A binder for this site has to satisfy two kinds of surface at once. The target, an ABM domain-containing protein, offers a nonpolar patch built from L9, F11, I19, F23, V53 and M83. Around it lie charged and polar groups: R22 and R81 are positive, D67 and E77 are negative, and the loops add backbone groups that can hydrogen-bond. Nonpolar side chains suit the patch, but the rim calls for matching charges and hydrogen-bonding groups. The binder is a 90-residue, three-helix minibinder that meets the target mainly through helices 1 and 2.

Nothing described here has been made or tested in a laboratory: the structures are computed, and so is every statement about binding.

Each candidate is compared with the reference, meaning the best design so far. A candidate that does better becomes the new reference; otherwise its replacements are dropped.

Target sequence: MTYVSISALAFPRGIEAEIEKRFAERKKAVDAAPGFESFELLRPVEGEDRYLVVTRWDSQANYEKWDATRNPDAHTEDSKRGMSVEVSGFELVQHDE

Starting design, the first reference: SLREAREILRDAERTARQALNTARKHPEAVQDADIIFDVTMDHFLEMLREEERRITDPRERREVRRIARRVRRIARRTLRRLRRAIRRLQ

The two are predicted to dock like this:
């Protein structure tokens, strides 16, 4: 079952263009991991203020080989003054065209 | 103000801890953390340059410069650790 990992990225206002440029130029180390399928970066428009990195994996097991631990308090991390990365995991239960 | 510069230092320290915590707990996000951290720290250093330009008291300006050097050291040390973690993924 496809597993989806979403990383919510918080960082100071005013650096968005440089962040996007750096992601476009990134070395794709995770892309070589077994079971990796895709990487997407989403810019917030409404409802969410954080950028989202969405990765898809062919299984949760292959994702977990890559991810040794999880952040137990991901949603409550302090994002007021610096950066934070909060990671959430999902199973893809429905995909419609 | 010197007060704002000290807050920026605390933000830089917190940011470094968060980046390293991300690298340990979420290896697939270590490159994300490296990018966000690098750009955020450059932003903090620019903010410190602006604070220094606003301060006229020579003692306070010297303290802001000391803070900037410390933020720069935090950035350099943390980036080395993140980049080492990224290399291990290759």
């Amino acid at each position: 079952m496809t597993y989806v990992s979403i990383s919510a990225l918080a960082f100071p206002r005013g650096i968005e263009a440089e962040i996007e440029k750096r992601f476009a130029e990134r070395k794709k180390a995770v892309d070589a991991a077994p079971g990796f399928e895709s990487f997407e970066l989403l810019r917030p428009v409404e409802g969410e203020d954080r950028y989202l990195v969405v990765t898809r994996w062919d299984s949760q097991a292959n994702y977990e080989k890559w991810d040794a631990t999880r952040n137990p308090d991901a949603h409550t991390e302090d994002s007021k003054r610096g950066m934070s990365v909060e990671v959430s995991g999902f199973e893809l239960v429905q995909h419609d065209e | 103000s010197l007060r704002e510069a000290r807050e920026i230092l605390r933000d830089a320290e917190r940011t470094a801890r968060q980046a390293l915590n991300t690298a340990r707990k979420h290896p697939e996000a270590v490159q994300d953390a490296d990018i966000i951290f690098d750009v955020t720290m450059d932003h903090f250093l620019e903010m410190l340059r602006e604070e220094e330009r606003r301060i006229t008291d020579p003692r306070e300006r010297r303290e802001v410069r000391r803070i900037a050097r410390r933020v720069r050291r935090i950035a350099r040390r943390t980036l080395r650790r993140l980049r080492r973690a990224i290399r291990r993924l290759q």

## A33S

A33 sits in helix 2 of the binder, at the edge of the contact with target M83. The replacement adds a single hydroxyl group. This candidate is less likely to bind than the reference, by the model, so A33 stays.

The local changes are small. Alanine makes only slight contact with M83, and serine makes equally slight contact with M83 and V85. Elsewhere, binder T22 even gains a hydrogen bond to the backbone of V85. These contacts do not explain the drop.

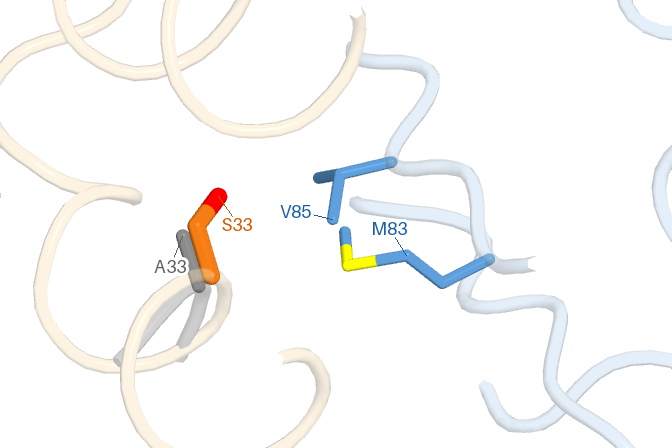
Close-up of A33S beside target residues M83 and V85, with the old side chain in gray, the new one in orange and the target in blue. Dashes in these pictures mark polar contacts in a single prediction; only those that persist from model to model count as bonds in the text.

## V39M

V39, also in helix 2, rests against the target helix that carries I15, E18 and I19. Methionine is still nonpolar, but longer and more flexible. The candidate underperforms the reference in silico, and valine is kept.

M39 holds its contacts with E18 and I19, loses I15 and reaches R22 instead. A likely reason is shape: the compact valine seems to suit this nonpolar spot better than a longer chain that ends up near a charged residue.

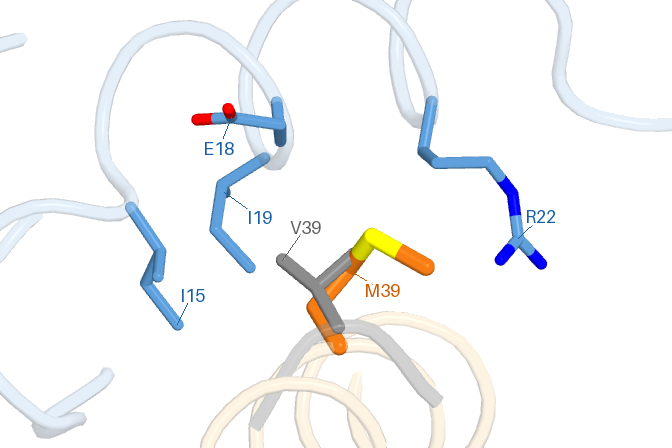
Close-up of V39M with target residues I15, E18, I19 and R22.

## T15S

T15 lies in helix 1 and touches target M83. Serine keeps the hydroxyl but drops a methyl group. Predicted affinity rises, and S15 joins the reference.

Threonine only makes packing contact with M83. Serine keeps that contact and adds a side-chain hydrogen bond to M83's backbone, while binder M47 gains contact with R81. The smaller side chain may let the hydroxyl approach the backbone more easily, which would fit the gain.

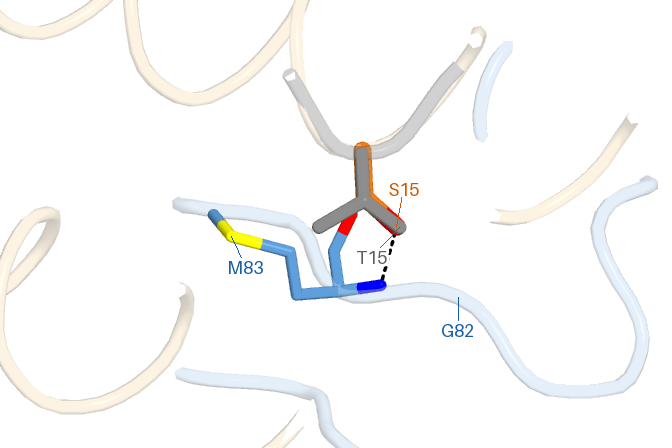
Close-up of T15S with target residues G82 and M83.

## I36F

I36 is at the heart of helix 2's nonpolar face, against target L9, F11, I19, F23 and M83. Phenylalanine is larger, flat and aromatic. Predicted affinity is about level with the reference, so isoleucine remains.

F36 keeps four of those neighbors but trades M83 for Y51. Binder F37 also loses M83, while binder Q18 gains a hydrogen bond to the backbone of V85. The patch appears to tolerate the ring, with losses and gains roughly in balance.

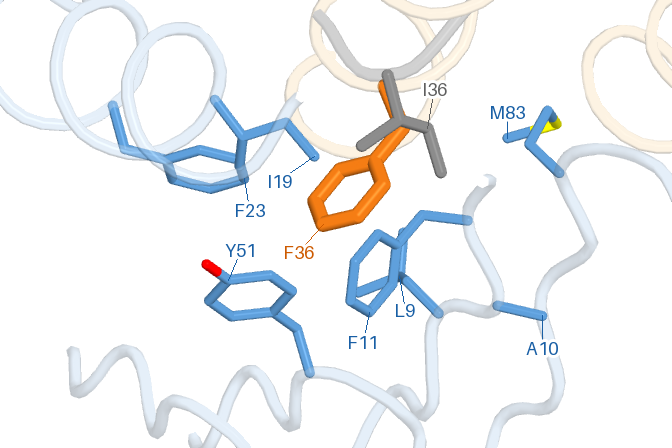
Close-up of I36F with target residues L9, A10, F11, I19, F23, Y51 and M83.

## Q18N

Q18 is in helix 1, facing target S84. Asparagine carries the same amide group on a side chain one carbon shorter. With this replacement the candidate outperforms the reference in silico, and N18 is carried forward.

Glutamine does little more than lie against S84. Asparagine touches both T76 and S84, and its side chain hydrogen-bonds to the backbones of E77 and M83. Nearby, binder R14 gains contact with E77 and F44 with P12, though M47 loses R81. The new hydrogen bonds are the most plausible source of the gain: the shorter amide seems better placed to meet these polar backbone groups.

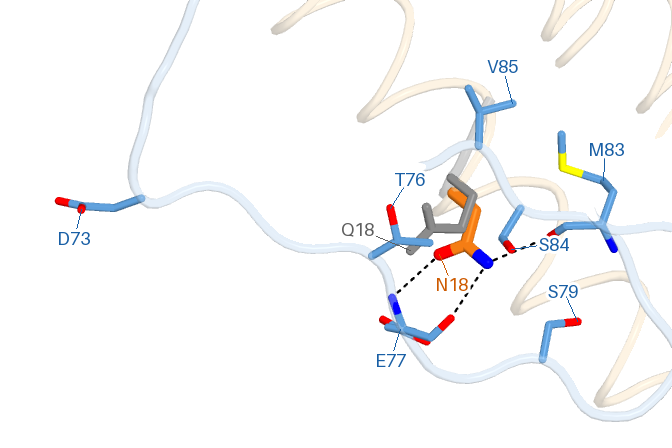
Close-up of Q18N with target residues D73, T76, E77, S79, M83, S84 and V85.

## D38E

D38, in helix 2, forms a salt bridge with target R22. Glutamate has the same negative charge on a longer side chain. The model separates the two designs by next to nothing, and aspartate stays.

E38 forms the same salt bridge. What probably matters here is the negative charge opposite R22, with either acid able to supply it.

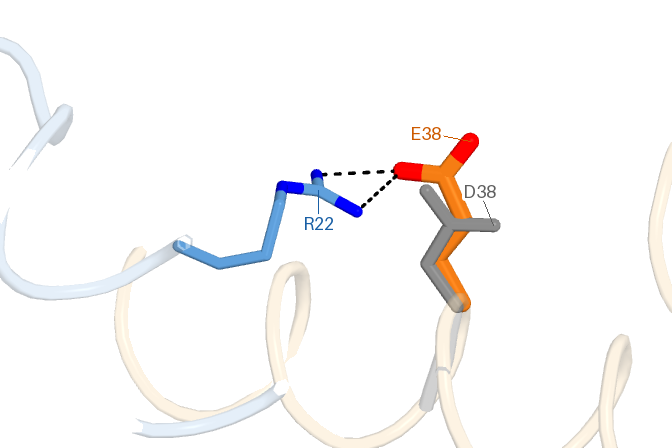
Close-up of D38E with target residue R22.

## L89I

L89 is near the end of helix 3, the helix that contributes least to the interface, and leans on target W66. Isoleucine is a nonpolar side chain of the same size but a different shape. The candidate is as likely to bind as the reference, by the model, and leucine is retained.

I89 makes only faint contact with A29 and W66. Since weakening this contact costs nothing noticeable, the position is probably peripheral.

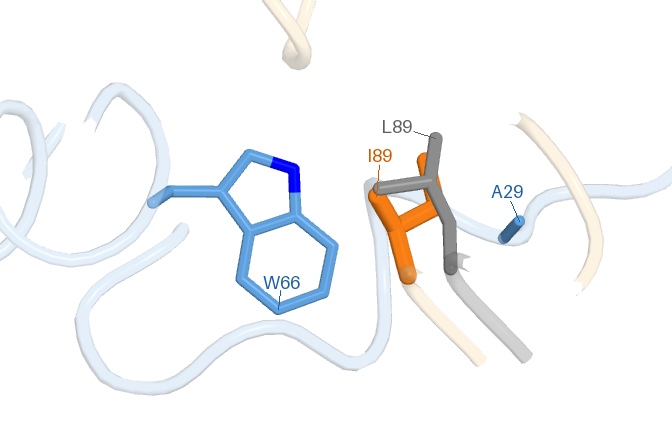
Close-up of L89I with target residues A29 and W66.

## R24E

R24 belongs to helix 1 and only grazes target T69. Glutamate reverses its charge. Even so, predicted affinity stays about where it was, and arginine remains in the reference.

E24 rests against N71, a neutral residue. Neither the old nor the new side chain has a charged partner in the target, which may be why the reversal matters so little.

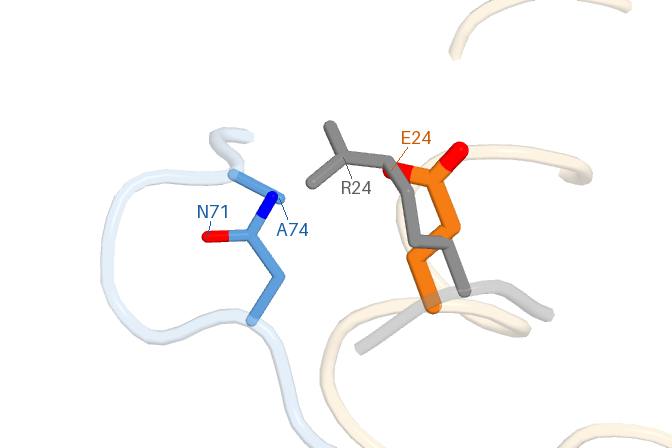
Close-up of R24E with target residues N71 and A74.

## D32N and I36V

Both replacements are in helix 2. At position 32, against target F23 and V53, a charged acid becomes a neutral amide. At position 36, isoleucine loses one carbon. Together they make the candidate more likely to bind than the reference, by the model, and both are kept.

N32 retains F23 and V53 and gains a hydrogen bond to S7. V36 still covers L9, F11, I19 and M83, and also touches F23. Binder N18 adds contact with E77. Removing a negative charge from beside two nonpolar residues is a reasonable explanation, but the pair was modelled together, so the gain cannot be assigned to either replacement.

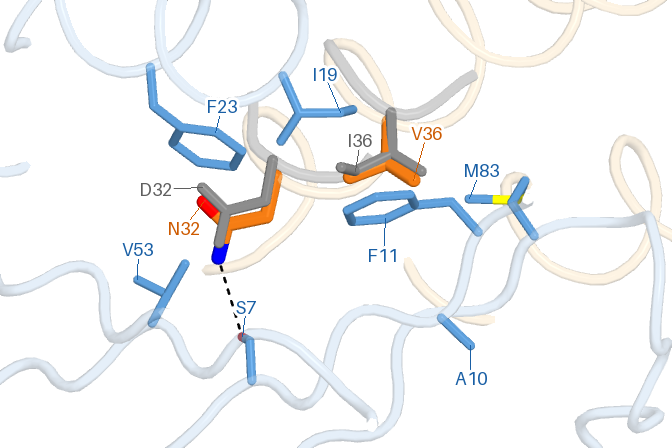
Close-up of D32N and I36V with target residues S7, A10, F11, I19, F23, V53 and M83.

## R14K, P27R and N32Y

This candidate combines a shorter positive side chain at position 14 in helix 1, arginine in place of proline at the start of helix 2, and an aromatic ring at position 32. It outperforms the reference in silico, and all three replacements move into the new reference.

K14 gives up R14's salt bridge with target E77 for a hydrogen bond to the backbone of D78 and contact with S79. P27 touches only T69, whereas R27 reaches W66 and D67: its side chain hydrogen-bonds to W66's backbone, and its own backbone hydrogen-bonds to D67. Y32 loses N32's hydrogen bond to S7 but covers S7, F23, F39 and V53. Elsewhere, binder E4 gains a salt bridge with R81, while V36 loses F23, F44 loses P12 and L89 loses W66.

The wider nonpolar cover from Y32 and the new bonds around R27 are both plausible contributors. Nothing here separates them, or shows whether K14 helps.

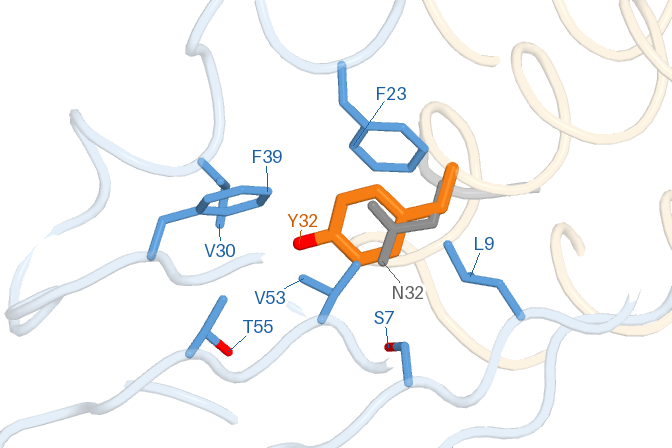
Close-up of N32Y with target residues S7, L9, F23, V30, F39, V53 and T55.

## A33N

Position 33 comes up again, this time with a larger, polar amide. Predicted affinity does not move appreciably, so alanine stays.

A33 has slight contact with target M83 and V85. N33 settles more firmly against V85 but loses M83, and no new hydrogen bond appears. The modest exchange is in keeping with the flat result.

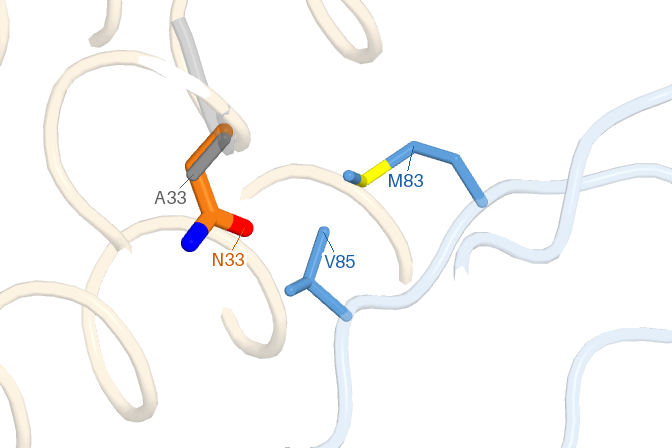
Close-up of A33N with target residues M83 and V85.

## N21E, R27P and Y32Q

Three positions change at once: an amide becomes an acid in helix 1, proline returns at position 27, and the tyrosine at position 32 becomes glutamine. Predicted affinity falls, and the reference keeps N21, R27 and Y32.

N21 rests on target A74 and hydrogen-bonds to the backbone of H75; E21 merely grazes both residues. P27 loses R27's hydrogen bonds to W66 and D67, keeping only contact with D67. Q32 still touches F23 and V53 but loses S7 and F39. Binder E4 loses its salt bridge with R81, and E28 its hydrogen bonds to T55 and D67, although V36 regains F23 and L89 regains W66.

Lost hydrogen bonds and lost aromatic cover could both contribute, but the candidate does not show which replacement does the damage.

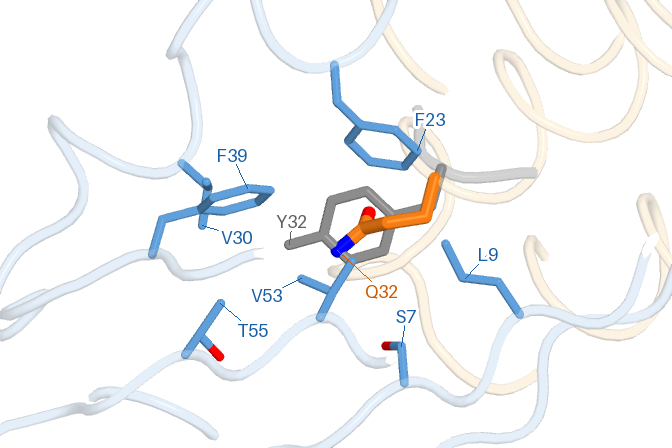
Close-up of Y32Q with target residues S7, L9, F23, V30, F39, V53 and T55.

## N21I

Here position 21 changes alone, from a polar amide to a branched nonpolar side chain. The model rates the candidate on a par with the reference, and asparagine is retained.

I21 loses the hydrogen bond to the backbone of target H75 and the contact with A74, but lies against H75 and T76. Binder F44 regains P12 as R17 loses contact with E77. Nonpolar contact may simply make up for the missing hydrogen bond.

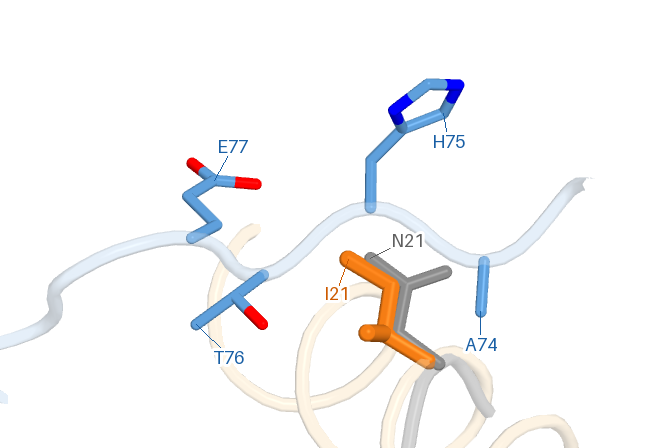
Close-up of N21I with target residues A74, H75, T76 and E77.

## E28G, F44M and M47L

All three replacements are in helix 2: one removes a charged side chain, one swaps an aromatic ring for a flexible chain, and one exchanges two nonpolar residues. The combination neither gains nor loses appreciably in predicted affinity, and none of it is adopted.

E28's side chain hydrogen-bonds to target S5, T55 and Y63, yet its negative charge sits close to D67. G28 loses all of this and keeps only a backbone hydrogen bond to D67. M44 holds R81 but loses G82, and L47 touches R81 as faintly as M47 does. Binder E4 loses its salt bridge with R81, while I8 gains contact with that residue. Relief from the like charge at D67 may offset some lost bonds, but opposing effects among the three cannot be ruled out.

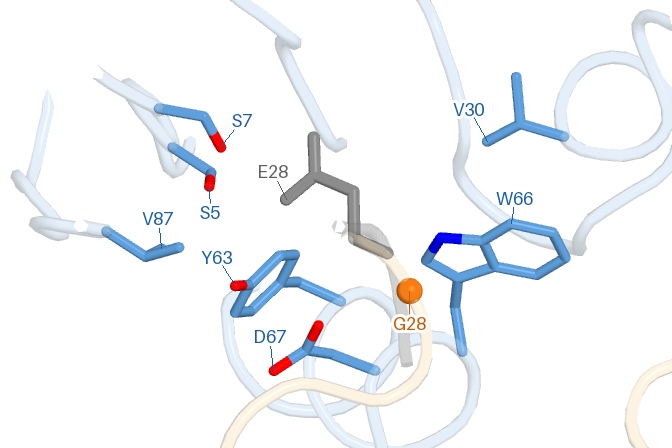
Close-up of E28G with target residues S5, S7, V30, Y63, W66, D67 and V87.

## K14E

Position 14 in helix 1 switches from positive to negative. The candidate ties with the reference in silico, so lysine stays.

K14 hydrogen-bonds to the backbone of target D78 and touches S79. E14 loses that bond but contacts S79 and R81. Around it, binder E4 and E7 lose their salt bridges with R81, and D11 loses its hydrogen bond to S79, while N18 gains contact with D78 and a hydrogen bond to S79's backbone. The new acid near positive R81 may partly compensate for the lost salt bridges.

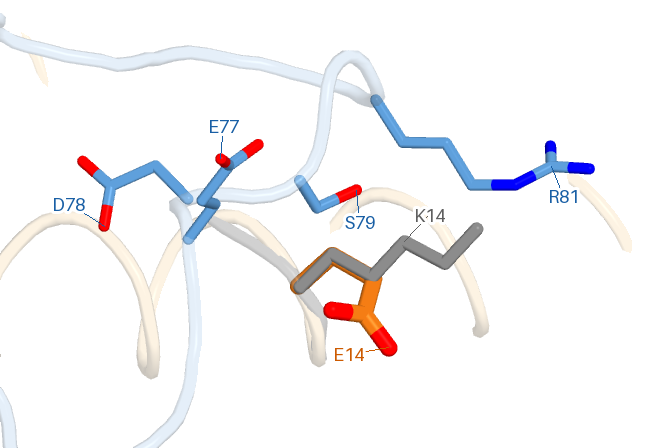
Close-up of K14E with target residues E77, D78, S79 and R81.

## K25R

K25 is near the end of helix 1, against target P72. Arginine keeps the positive charge on a larger side chain. No meaningful change in predicted affinity follows, and lysine remains.

R25 leaves P72 for A74, adding a hydrogen bond to A74's backbone. Meanwhile, binder R27 loses its backbone-to-backbone hydrogen bond with D67. One bond gained and one lost would fit an even result.

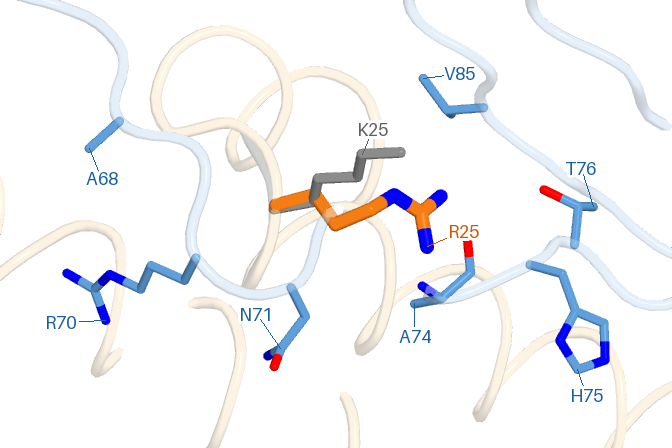
Close-up of K25R with target residues A68, R70, N71, A74, H75, T76 and V85.

## The final design

The best design is the reference set by R14K, P27R and N32Y, which also carries T15S, Q18N and I36V. By the model, it is far more likely to bind than the starting design, and its predicted interface is confident.

Final design: SLREAREILRDAEKSARNALNTARKHREAVQYADIVFDVTMDHFLEMLREEERRITDPRERREVRRIARRVRRIARRTLRRLRRAIRRLQ

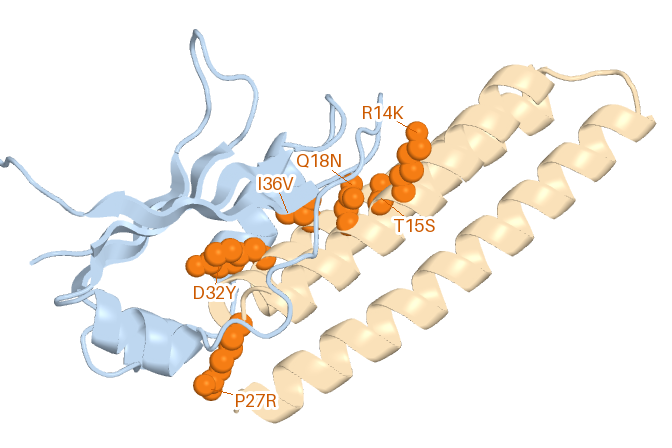
The whole final complex, with the target in pale blue, the binder in pale orange and the side chains that differ from the start shown as orange spheres.

## What this target wants from a binder

The predictions favor a nonpolar face on helix 2. Binder positions 32, 35, 36 and 39 cover the patch around target L9, F11, I19, F23 and V53. Position 39 favors compact valine over methionine. Position 36 accepts isoleucine or phenylalanine about equally, and valine appears in a better pair. At position 32, the better combinations move from acid to amide to tyrosine, and a worse one carries glutamine; an aromatic residue is therefore a sensible choice, though never tested alone.

Helix 1 calls for small polar side chains that reach the target's backbone. Serine at 15 and asparagine at 18 each improve the prediction on their own, making them the clearest lessons here. Position 21 tolerates asparagine or isoleucine.

On the rim, charge should match charge. An acid at 38 faces R22, and either aspartate or glutamate serves. E4 and E7 face R81, while R17 faces E77. Arginine at 27 brings bonds to W66 and D67 and is the better-supported choice over proline, but only from grouped replacements.

What to avoid is a longer, flexible side chain at 39 and serine at 33, where asparagine gains nothing either. Positions 24, 25 and 89 have little effect in the replacements tried, so effort is probably better spent elsewhere.